Mutations in a nanobody modelled against an XRE family transcriptional regulator

The surface covered by the binder ran from the end of one helix, through a short loop, into the start of the next helix of the target, an XRE family transcriptional regulator from Bacillota. The binder was a nanobody, numbered here sequentially along its chain. All structures and binding outcomes below came from computer prediction, and none was measured.

Target sequence: MKGTLETIRIAKGYSQSEMARKLEIPTSTYYVYETGKRKVPMDIAEKVSKILGEDINDIFLPATFTVSKTKTNHTA

Starting nanobody: EVQLVESGGGLVQAGGSLRLSCAASGSPVSTNTVGWYRQAPGKQRVVVASIFPDGFAYYSNSVKGRFTISRDNAKNTVYLQMNSLKPEDTAVYYCWLMNSGDELYWGQGTQVTVSS

This is the structural model for those sequences.
């Protein structure tokens, strides 16, 4: 089974560049989040959940993702 | 280079059925993820269904149990069988293909109208 974020993104027909654009981050930054090379900040995880229309836990919790709990939700 | 041509749309009464076809060229449907999204007037595009190279199919909650995505690799064609159609299924339906380079292609769409 592929990574949960990658599989959901592809299943919903979003390119990586489209996800990055909607998140207002560079495509290279999105790539390292999606491949699990870098932990996803909670504010980015929440935006991904809204873009994909899936529960944040269904996207991130079953895979290698660990969400940093922060006091503030910033758009990165 | 990649071209997708949708067909099979039309006007149908609620409870009826339609089958959409998507003829692809320039990239094989067998090794890429392909799917359907729809766009109703004044609304954003939403995914309907997709099928992965290994045959795993995803369906949105609004169409599960009513729609079936399939493909014919020999004809390089993807199908969407739509049963138990409802007026809220009225939209332009677009076929899409995601290649290994993460490039997304889609066609010009086919209109589906479901009358009450």
């Amino acid at each position: 089974m592929k990574g949960t974020l990658e599989t959901i993104r592809i299943a919903k027909g979003y390119s990586q560049s489209e996800m990055a654009r909607k998140l207002e981050i560079p495509t290279s930054t999105y790539y390292v989040y999606e491949t699990g090379k870098r932990k996803v900040p909670m504010d980015i995880a929440e935006k991904v959940s809204k873009i994909l229309g899936e529960d944040i836990n269904d996207i991130f919790l079953p895979a290698t993702f660990t969400v940093s709990k922060t006091k503030t939700n910033h758009t990165a | 280079e990649v071209q997708l041509v949708e067909s099979g749309g039309g006007l149908v009464q609620a409870g009826g059925s339609l089958r959409l076809s998507c003829a692809a060229s320039g990239s094989p449907v067998s090794t890429n993820t392909v799917g359907w999204y729809r766009q109703a007037p004044g609304k954003q595009r939403v995914v309907v269904a997709s099928i992965f190279p290994d045959g795993f199919a995803y369906y949105s909650n609004s169409v599960k149990g009513r729609f079936t995505i399939s493909r014919d690799n020999a004809k390089n064609t993807v199908y969407l069988q739509m049963n138990s159609l409802k007026p809220e299924d009225t939209a332009v339906y677009y076929c899409w293909l995601m290649n290994s380079g993460d490039e997304l292609y889609w066609g010009q769409g086919t209109q589906v109208t479901v009358s009450s």

On the target, Thr7 and Arg9 to Lys12 lay in the first helix, Gly13 to Ser15 in the loop, and Gln16 to Glu18 in the next helix. The nanobody met them with its three binding loops, CDR1 to CDR3, and with framework residue Val47. Each design was made from the running best, initially the starting nanobody, and compared with it. Mutated residues always belonged to the binder, and their named partners to the target.

The first design changed threonine 33 to valine, serine 50 to threonine, tyrosine 58 to asparagine and leucine 104 to isoleucine. Thr33 in CDR1 had touched target Ile10, and Leu104 in CDR3 had grazed Gly13 and Glu18. In CDR2, Ser50 had hydrogen-bonded to the Ala11 backbone, while Tyr58 had covered Ala11 and Lys12 and hydrogen-bonded to the latter. Predicted binding was far weaker, with no reliable pose. Losing the broad tyrosine ring or crowding position 50 could have been responsible.

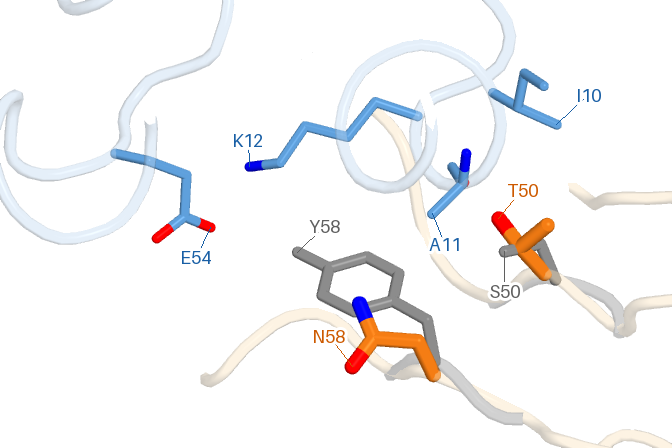
Tyrosine 58 to asparagine and serine 50 to threonine near target Ile10, Ala11 and Lys12, with old side chains gray, new ones orange and target residues blue. Dashes in these pictures mark polar contacts in a single prediction; some don't hold up in repeat predictions, and the text doesn't count them.

Next, threonine 33 to histidine was paired with phenylalanine 52 to tyrosine. Both old residues had touched target Ile10, and Phe52 in CDR2 had also reached Thr7 and Ala11. The design underperformed badly in silico and could not be placed with confidence. Both mutations added bulk and polar atoms, which may have suited this largely nonpolar patch poorly.

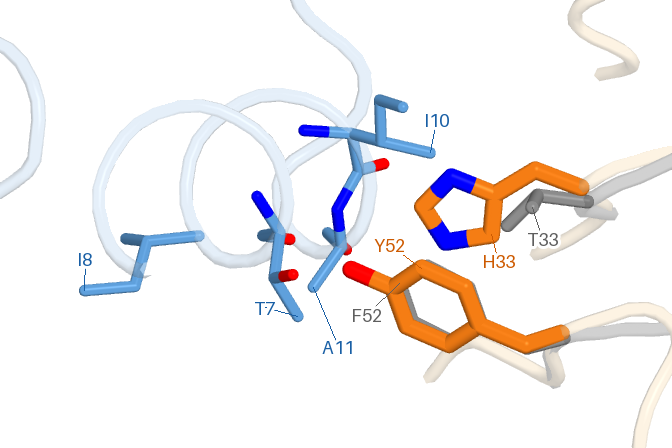
Phenylalanine 52 to tyrosine and threonine 33 to histidine beside target Thr7, Ile10 and Ala11.

The third design combined serine 50 to alanine, tyrosine 58 to threonine, aspartate 102 to isoleucine and leucine 104 to isoleucine. Besides the residues facing target Ala11 and the loop, this affected CDR3's Asp102, which had formed a salt bridge with Arg9, touched Ser15 and hydrogen-bonded to the Gln16 backbone. Predicted binding fell sharply, leaving no dependable pose. Alanine and isoleucine side chains cannot hydrogen-bond, a plausible cause.

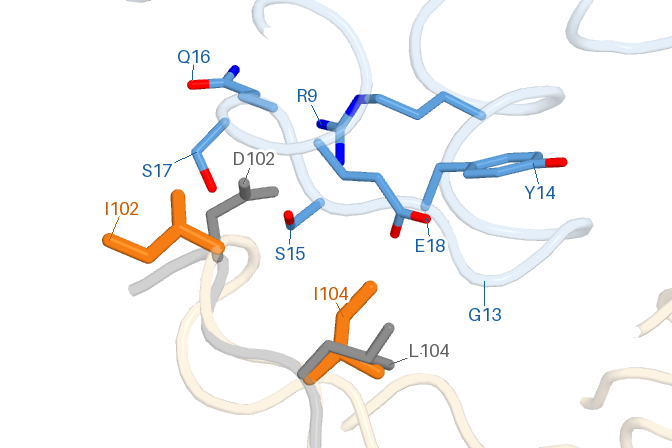
Aspartate 102 to isoleucine and leucine 104 to isoleucine near target Arg9, Gln16 and Glu18.

Phenylalanine 52 to methionine and aspartate 102 to glutamate altered the ring on the target's first helix and the acid paired with Arg9. Predicted binding was weaker. Met52 kept the same partners, and Glu102 kept the salt bridge and backbone bond, but it no longer lay against Ser15 and Gln16. Binder Met98 also lost Ser15, so the longer acid may have loosened the fit of CDR3.

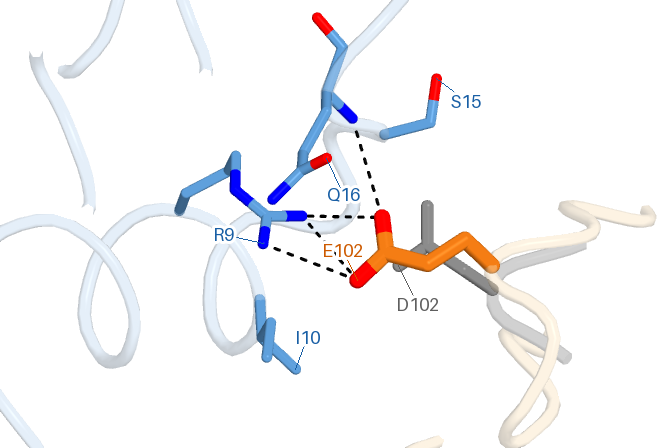
Aspartate 102 to glutamate with target Arg9, Ser15 and Gln16.

The fifth design carried valine 34 to threonine, phenylalanine 52 to leucine, serine 100 to proline and leucine 104 to valine. Of the old residues, only Phe52 had lain firmly on the target. This combination fell far behind in silico, and its pose was uncertain. Leucine offered less surface than the ring, and proline may have distorted CDR3.

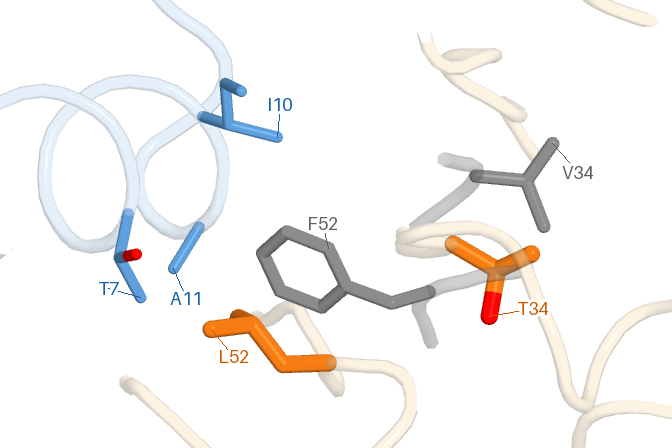
Phenylalanine 52 to leucine and valine 34 to threonine, shown with target Thr7, Ile10 and Ala11.

Threonine 33 to isoleucine, serine 50 to threonine, phenylalanine 52 to glutamine and aspartate 102 to tyrosine followed. The old residues had spanned the site, from target Ile10 and Ala11 to Gln16. Much weaker binding was predicted, without a settled pose. The design put a polar amide against a nonpolar patch and a bulky ring in place of a small acid, and either could have hurt.

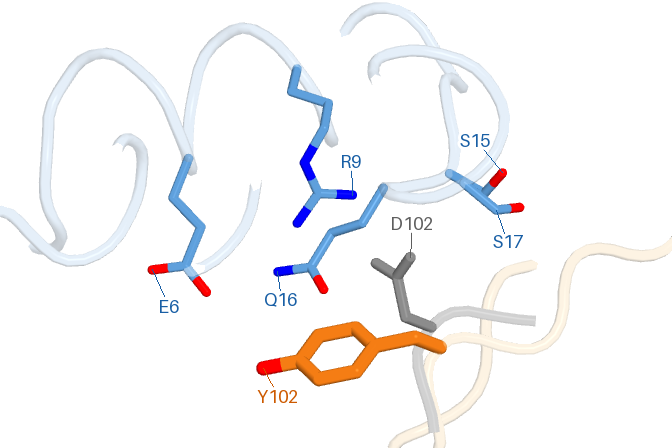
Aspartate 102 to tyrosine near target Arg9, Ser15 and Gln16.

The seventh design changed phenylalanine 52 to proline and tryptophan 96 to tyrosine. Phe52 had covered the first helix, and Trp96 in CDR3 had rested on target Ala11 and Gly13. It underperformed by a wide margin in silico, with no credible pose. Alanine and glycine leave room for large rings to lie close to the backbone, and smaller replacements probably filled that room less well.

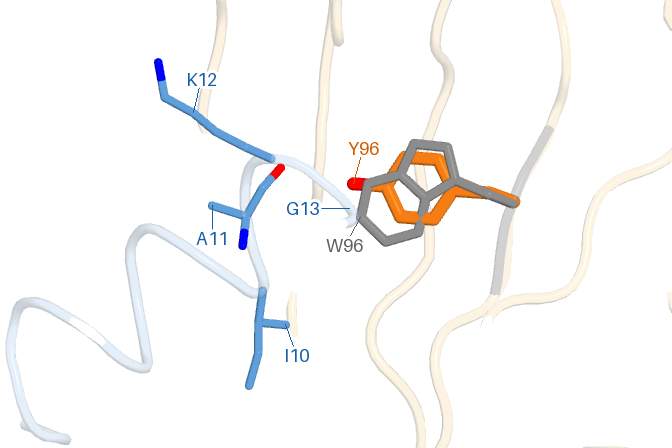
Tryptophan 96 to tyrosine beside target Ala11, Lys12 and Gly13.

Serine 50 to arginine came with phenylalanine 52 to leucine, aspartate 102 to serine and leucine 104 to threonine. Ser50 and Phe52 had met target Ala11, Asp102 had engaged Arg9 and Gln16, and Leu104 had skimmed the loop. Predicted binding was much weaker and the placement unreliable. Arginine may have been too large for the serine's space, though the other mutations could also have contributed.

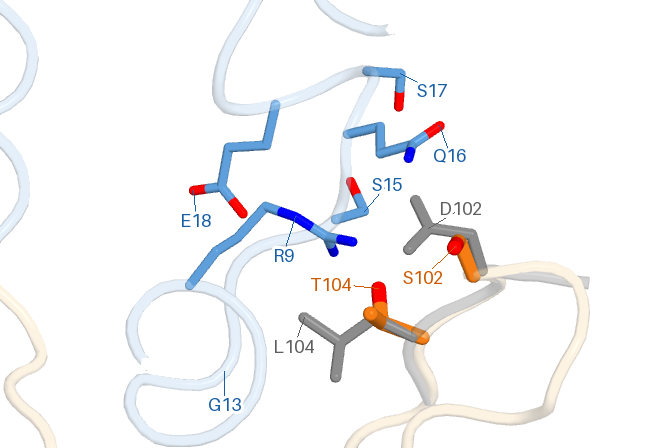
Aspartate 102 to serine and leucine 104 to threonine near target Arg9, Gln16 and Glu18.

The ninth design was confined to CDR3, with aspartate 102 to glycine and leucine 104 to serine. Asp102 had been bonded to target Arg9 and Gln16, whereas Leu104 had only brushed Gly13 and Glu18. Predicted binding dropped steeply, and no convincing pose emerged. Given those contacts, removal of the acid was the likelier cause.

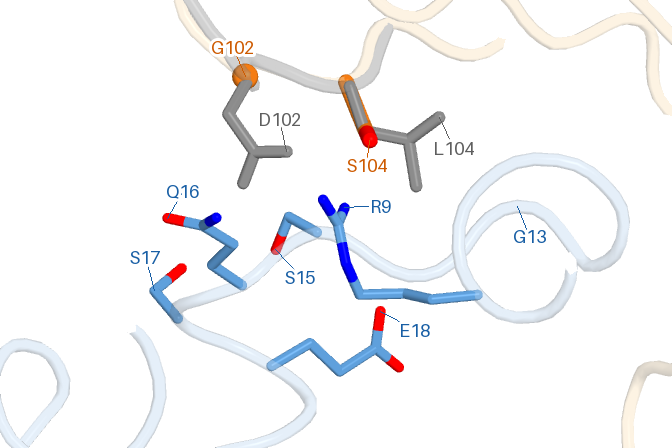
Aspartate 102 to glycine and leucine 104 to serine near target Arg9, Ser15 and Gln16.

Threonine 33 to valine was then made alone, at the residue touching target Ile10. The design outperformed the starting nanobody in silico and became the running best. Val33 kept that contact, and binder Met98 now reached Ile10 too. Exchanging a hydroxyl for a methyl group probably suited the nonpolar isoleucine. Valine was therefore unlikely to have caused the first design's decline by itself.

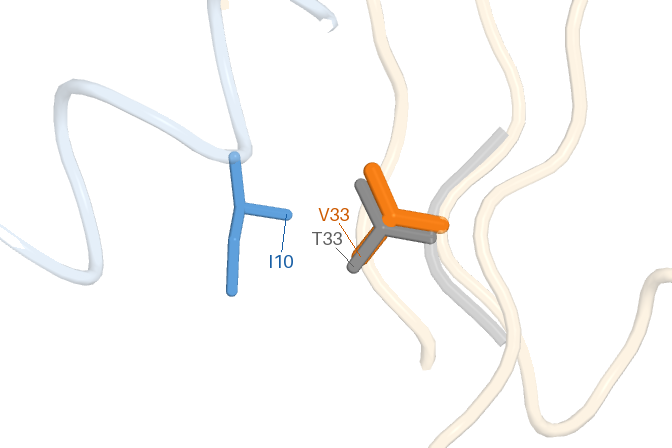
Threonine 33 to valine beside target Ile10.

With Val33 retained, the next design introduced serine 50 to leucine, tyrosine 58 to glutamine, methionine 98 to threonine and leucine 104 to serine. Ser50 had bonded to target Ala11, and Tyr58 had covered Met1, Ala11 and Lys12. Met98 had touched Ile10, Gly13 and Tyr14, with Leu104 at the edge. Predicted binding was far weaker, and the pose was unresolved. The loss of a hydroxyl and of much nonpolar surface offered possible explanations.

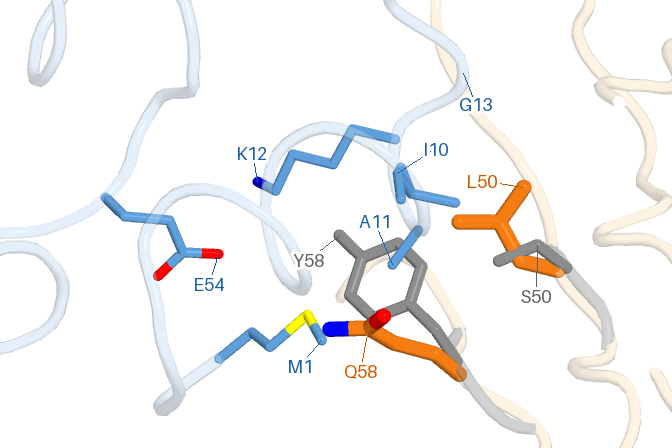
Tyrosine 58 to glutamine and serine 50 to leucine near target Met1, Ala11 and Lys12.

The twelfth design combined proline 28 to serine, valine 33 to threonine, phenylalanine 52 to leucine and leucine 104 to lysine. Pro28 had made no lasting contact, Val33 and Phe52 had shared target Ile10, and Leu104 had lain loosely near Glu18. It underperformed in silico. Lys104 formed a salt bridge with Glu18 and a hydrogen bond to the Gly13 backbone, but Leu52 touched only Ala11 and binder Tyr58 lost Met1. Reduced coverage of the first helix may have outweighed the new bonds.

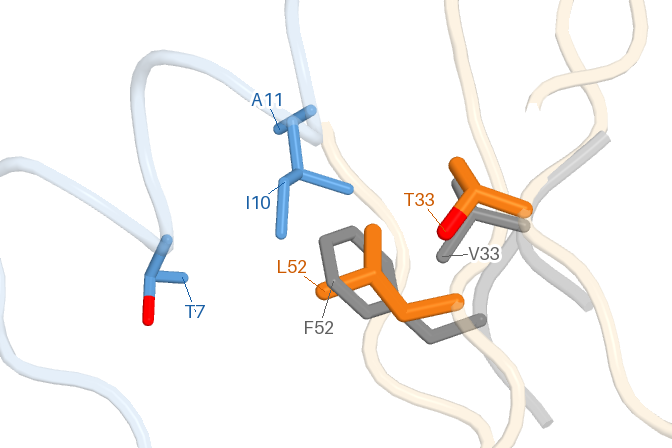
Phenylalanine 52 to leucine and valine 33 to threonine with target Thr7, Ile10 and Ala11.

Methionine 98 to isoleucine was then paired with leucine 104 to lysine. Met98 had touched target Ile10, Gly13 and Tyr14, and Leu104 had grazed Gly13, Ser15 and Glu18. Predicted binding was stronger, and both mutations entered the running best. Ile98 lost Ile10, but Lys104 again bonded to Glu18 and Gly13, and binder Asp102 gained a hydrogen bond to the Ser17 backbone. Charge pairing was a plausible source of the gain, although lysine was never tested alone.

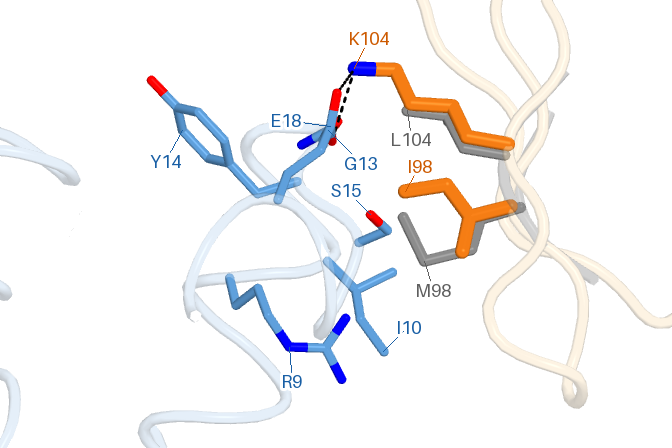
Methionine 98 to isoleucine and leucine 104 to lysine with target Gly13, Tyr14 and Glu18.

The fourteenth design changed tyrosine 58 to aspartate and aspartate 102 to asparagine. Tyr58 had covered target Met1, Ala11 and Lys12, while Asp102 had engaged Arg9 and the Gln16 and Ser17 backbone. It lagged far behind in silico and lacked a trustworthy pose. Backbone NH groups at the start of a helix favor a negative charge, so even the similarly shaped asparagine may have been costly, as may the missing ring.

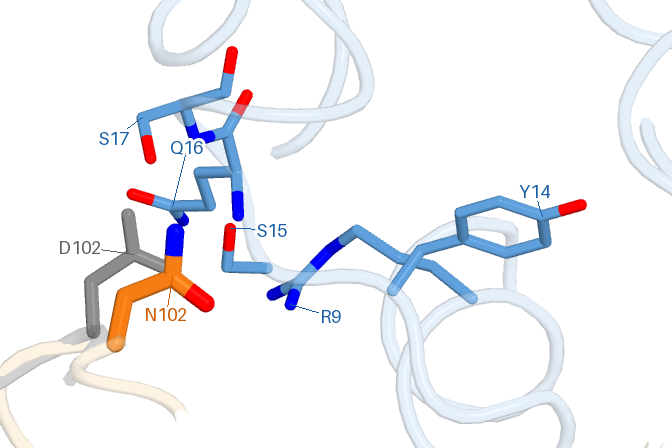
Aspartate 102 to asparagine near target Arg9, Gln16 and Ser17.

Phenylalanine 52 to methionine, aspartate 54 to glutamine, tyrosine 58 to aspartate and aspartate 102 to leucine were made together. Asp54 had no regular partner, but the rings had covered the target's first helix and Asp102 had met the next. Predicted binding weakened greatly, with no clear placement. Disturbing both ends of the interface probably left too little to hold it.

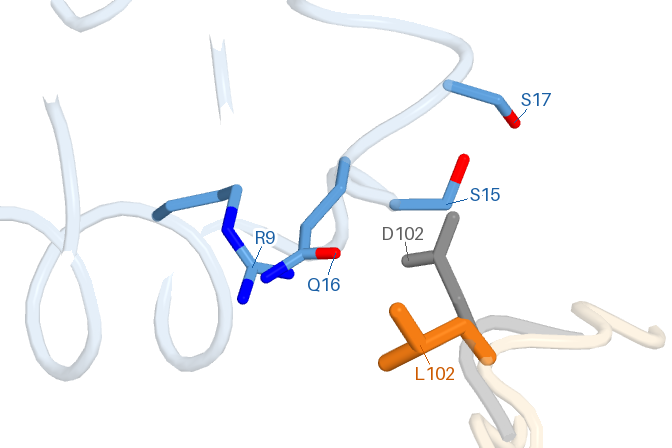
Aspartate 102 to leucine near target Arg9, Gln16 and Ser17.

The sixteenth design carried serine 50 to glutamate and lysine 104 to leucine. Ser50 had bonded to target Ala11, and Lys104 to Gly13 and Glu18. The prediction was for far weaker binding, with the pose in doubt. Earlier designs had held their pose with Leu104, so suspicion fell mainly on glutamate, a larger, charged residue that would be repelled by a backbone carbonyl.

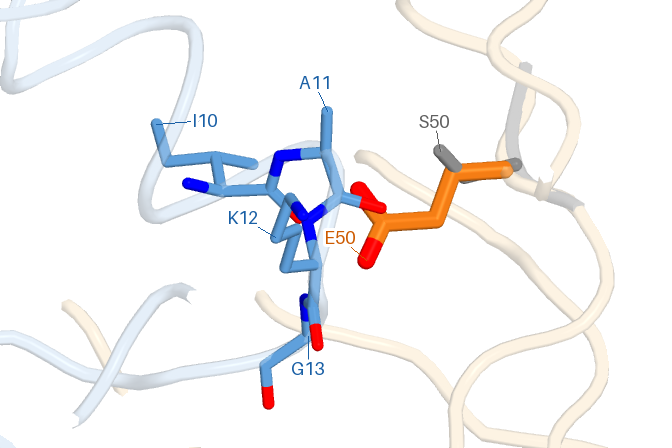
Serine 50 to glutamate beside target Ala11 and Lys12.

Proline 28 to serine, valine 33 to threonine, alanine 57 to lysine and isoleucine 98 to leucine came next. Pro28 and Ala57 had no persistent contacts, Val33 had touched target Ile10, and Ile98 had touched Gly13 and Tyr14. The design outperformed the running best in silico and replaced it. Thr33 still met Ile10, Leu98 lay on Ile10 and Ser15, and Ser28 and Lys57 found no regular partners. Binder Asp102 gained another hydrogen bond to Ser17 but lost its Arg9 salt bridge. Leucine may have seated CDR3 better, though the contacts did not single out a cause.

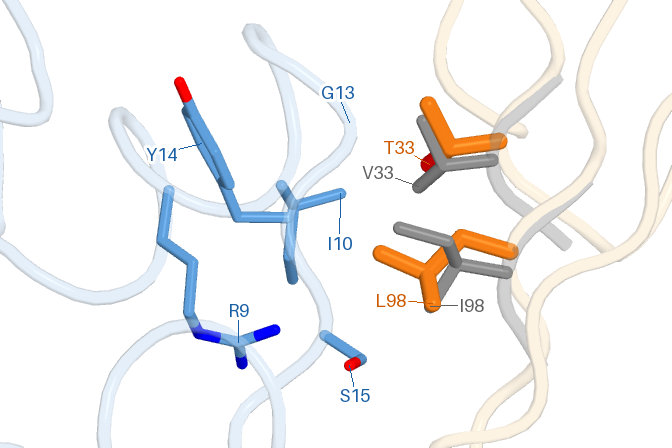
Isoleucine 98 to leucine and valine 33 to threonine with target Ile10, Gly13 and Ser15.

The eighteenth design introduced serine 50 to isoleucine, phenylalanine 52 to tyrosine, tyrosine 58 to proline and aspartate 102 to proline. The old CDR2 residues had surrounded target Ala11, and Asp102 had bonded to Gln16 and Ser17. Predicted binding was far weaker, and no pose was well supported. Key hydrogen-bonding groups were removed, and the prolines may also have strained the backbone.

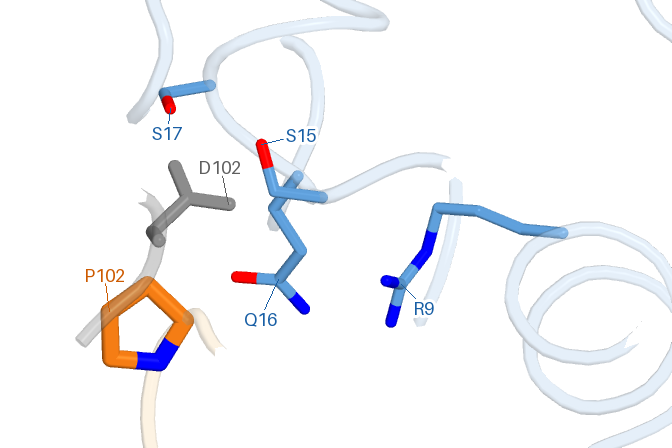
Aspartate 102 to proline near target Ser15, Gln16 and Ser17.

The best design overall was the seventeenth, with a confidently modelled interface and far stronger predicted binding than the start. Its net mutations were proline 28 to serine, alanine 57 to lysine, methionine 98 to leucine and leucine 104 to lysine.

Best nanobody: EVQLVESGGGLVQAGGSLRLSCAASGSSVSTNTVGWYRQAPGKQRVVVASIFPDGFKYYSNSVKGRFTISRDNAKNTVYLQMNSLKPEDTAVYYCWLLNSGDEKYWGQGTQVTVSS

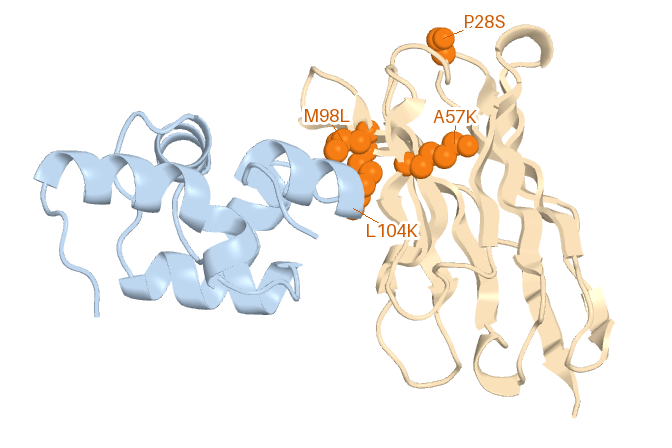
The whole final complex, with the target pale blue, the binder pale orange and side chains that differ from the start as orange spheres.

Against the target's first helix, the predictions favored large aromatic side chains: binder Phe52 on Thr7, Ile10 and Ala11, Tyr58 on Met1, Ala11 and Lys12, and Trp96 on Ala11 to Gly13. They also favored a small hydroxyl, Ser50, bonded to the Ala11 backbone. Target Ile10 suited a compact valine or threonine at position 33 and leucine at 98. Binder Tyr37, Val47 and Phe56 added contacts with Gly13, Lys12 and Met1, respectively.

At the next helix, the predictions favored a short acid, Asp102, whose hydrogen bonds to target Gln16 and Ser17 appeared more important than pairing with Arg9. They also favored a positive Lys104 reaching Glu18 and the Gly13 backbone. Changes to avoid were shrinking the rings, replacing Ser50 and removing the charge at 102. Every design containing one of these underperformed in silico, although each also carried other mutations, so their individual costs remained inferences.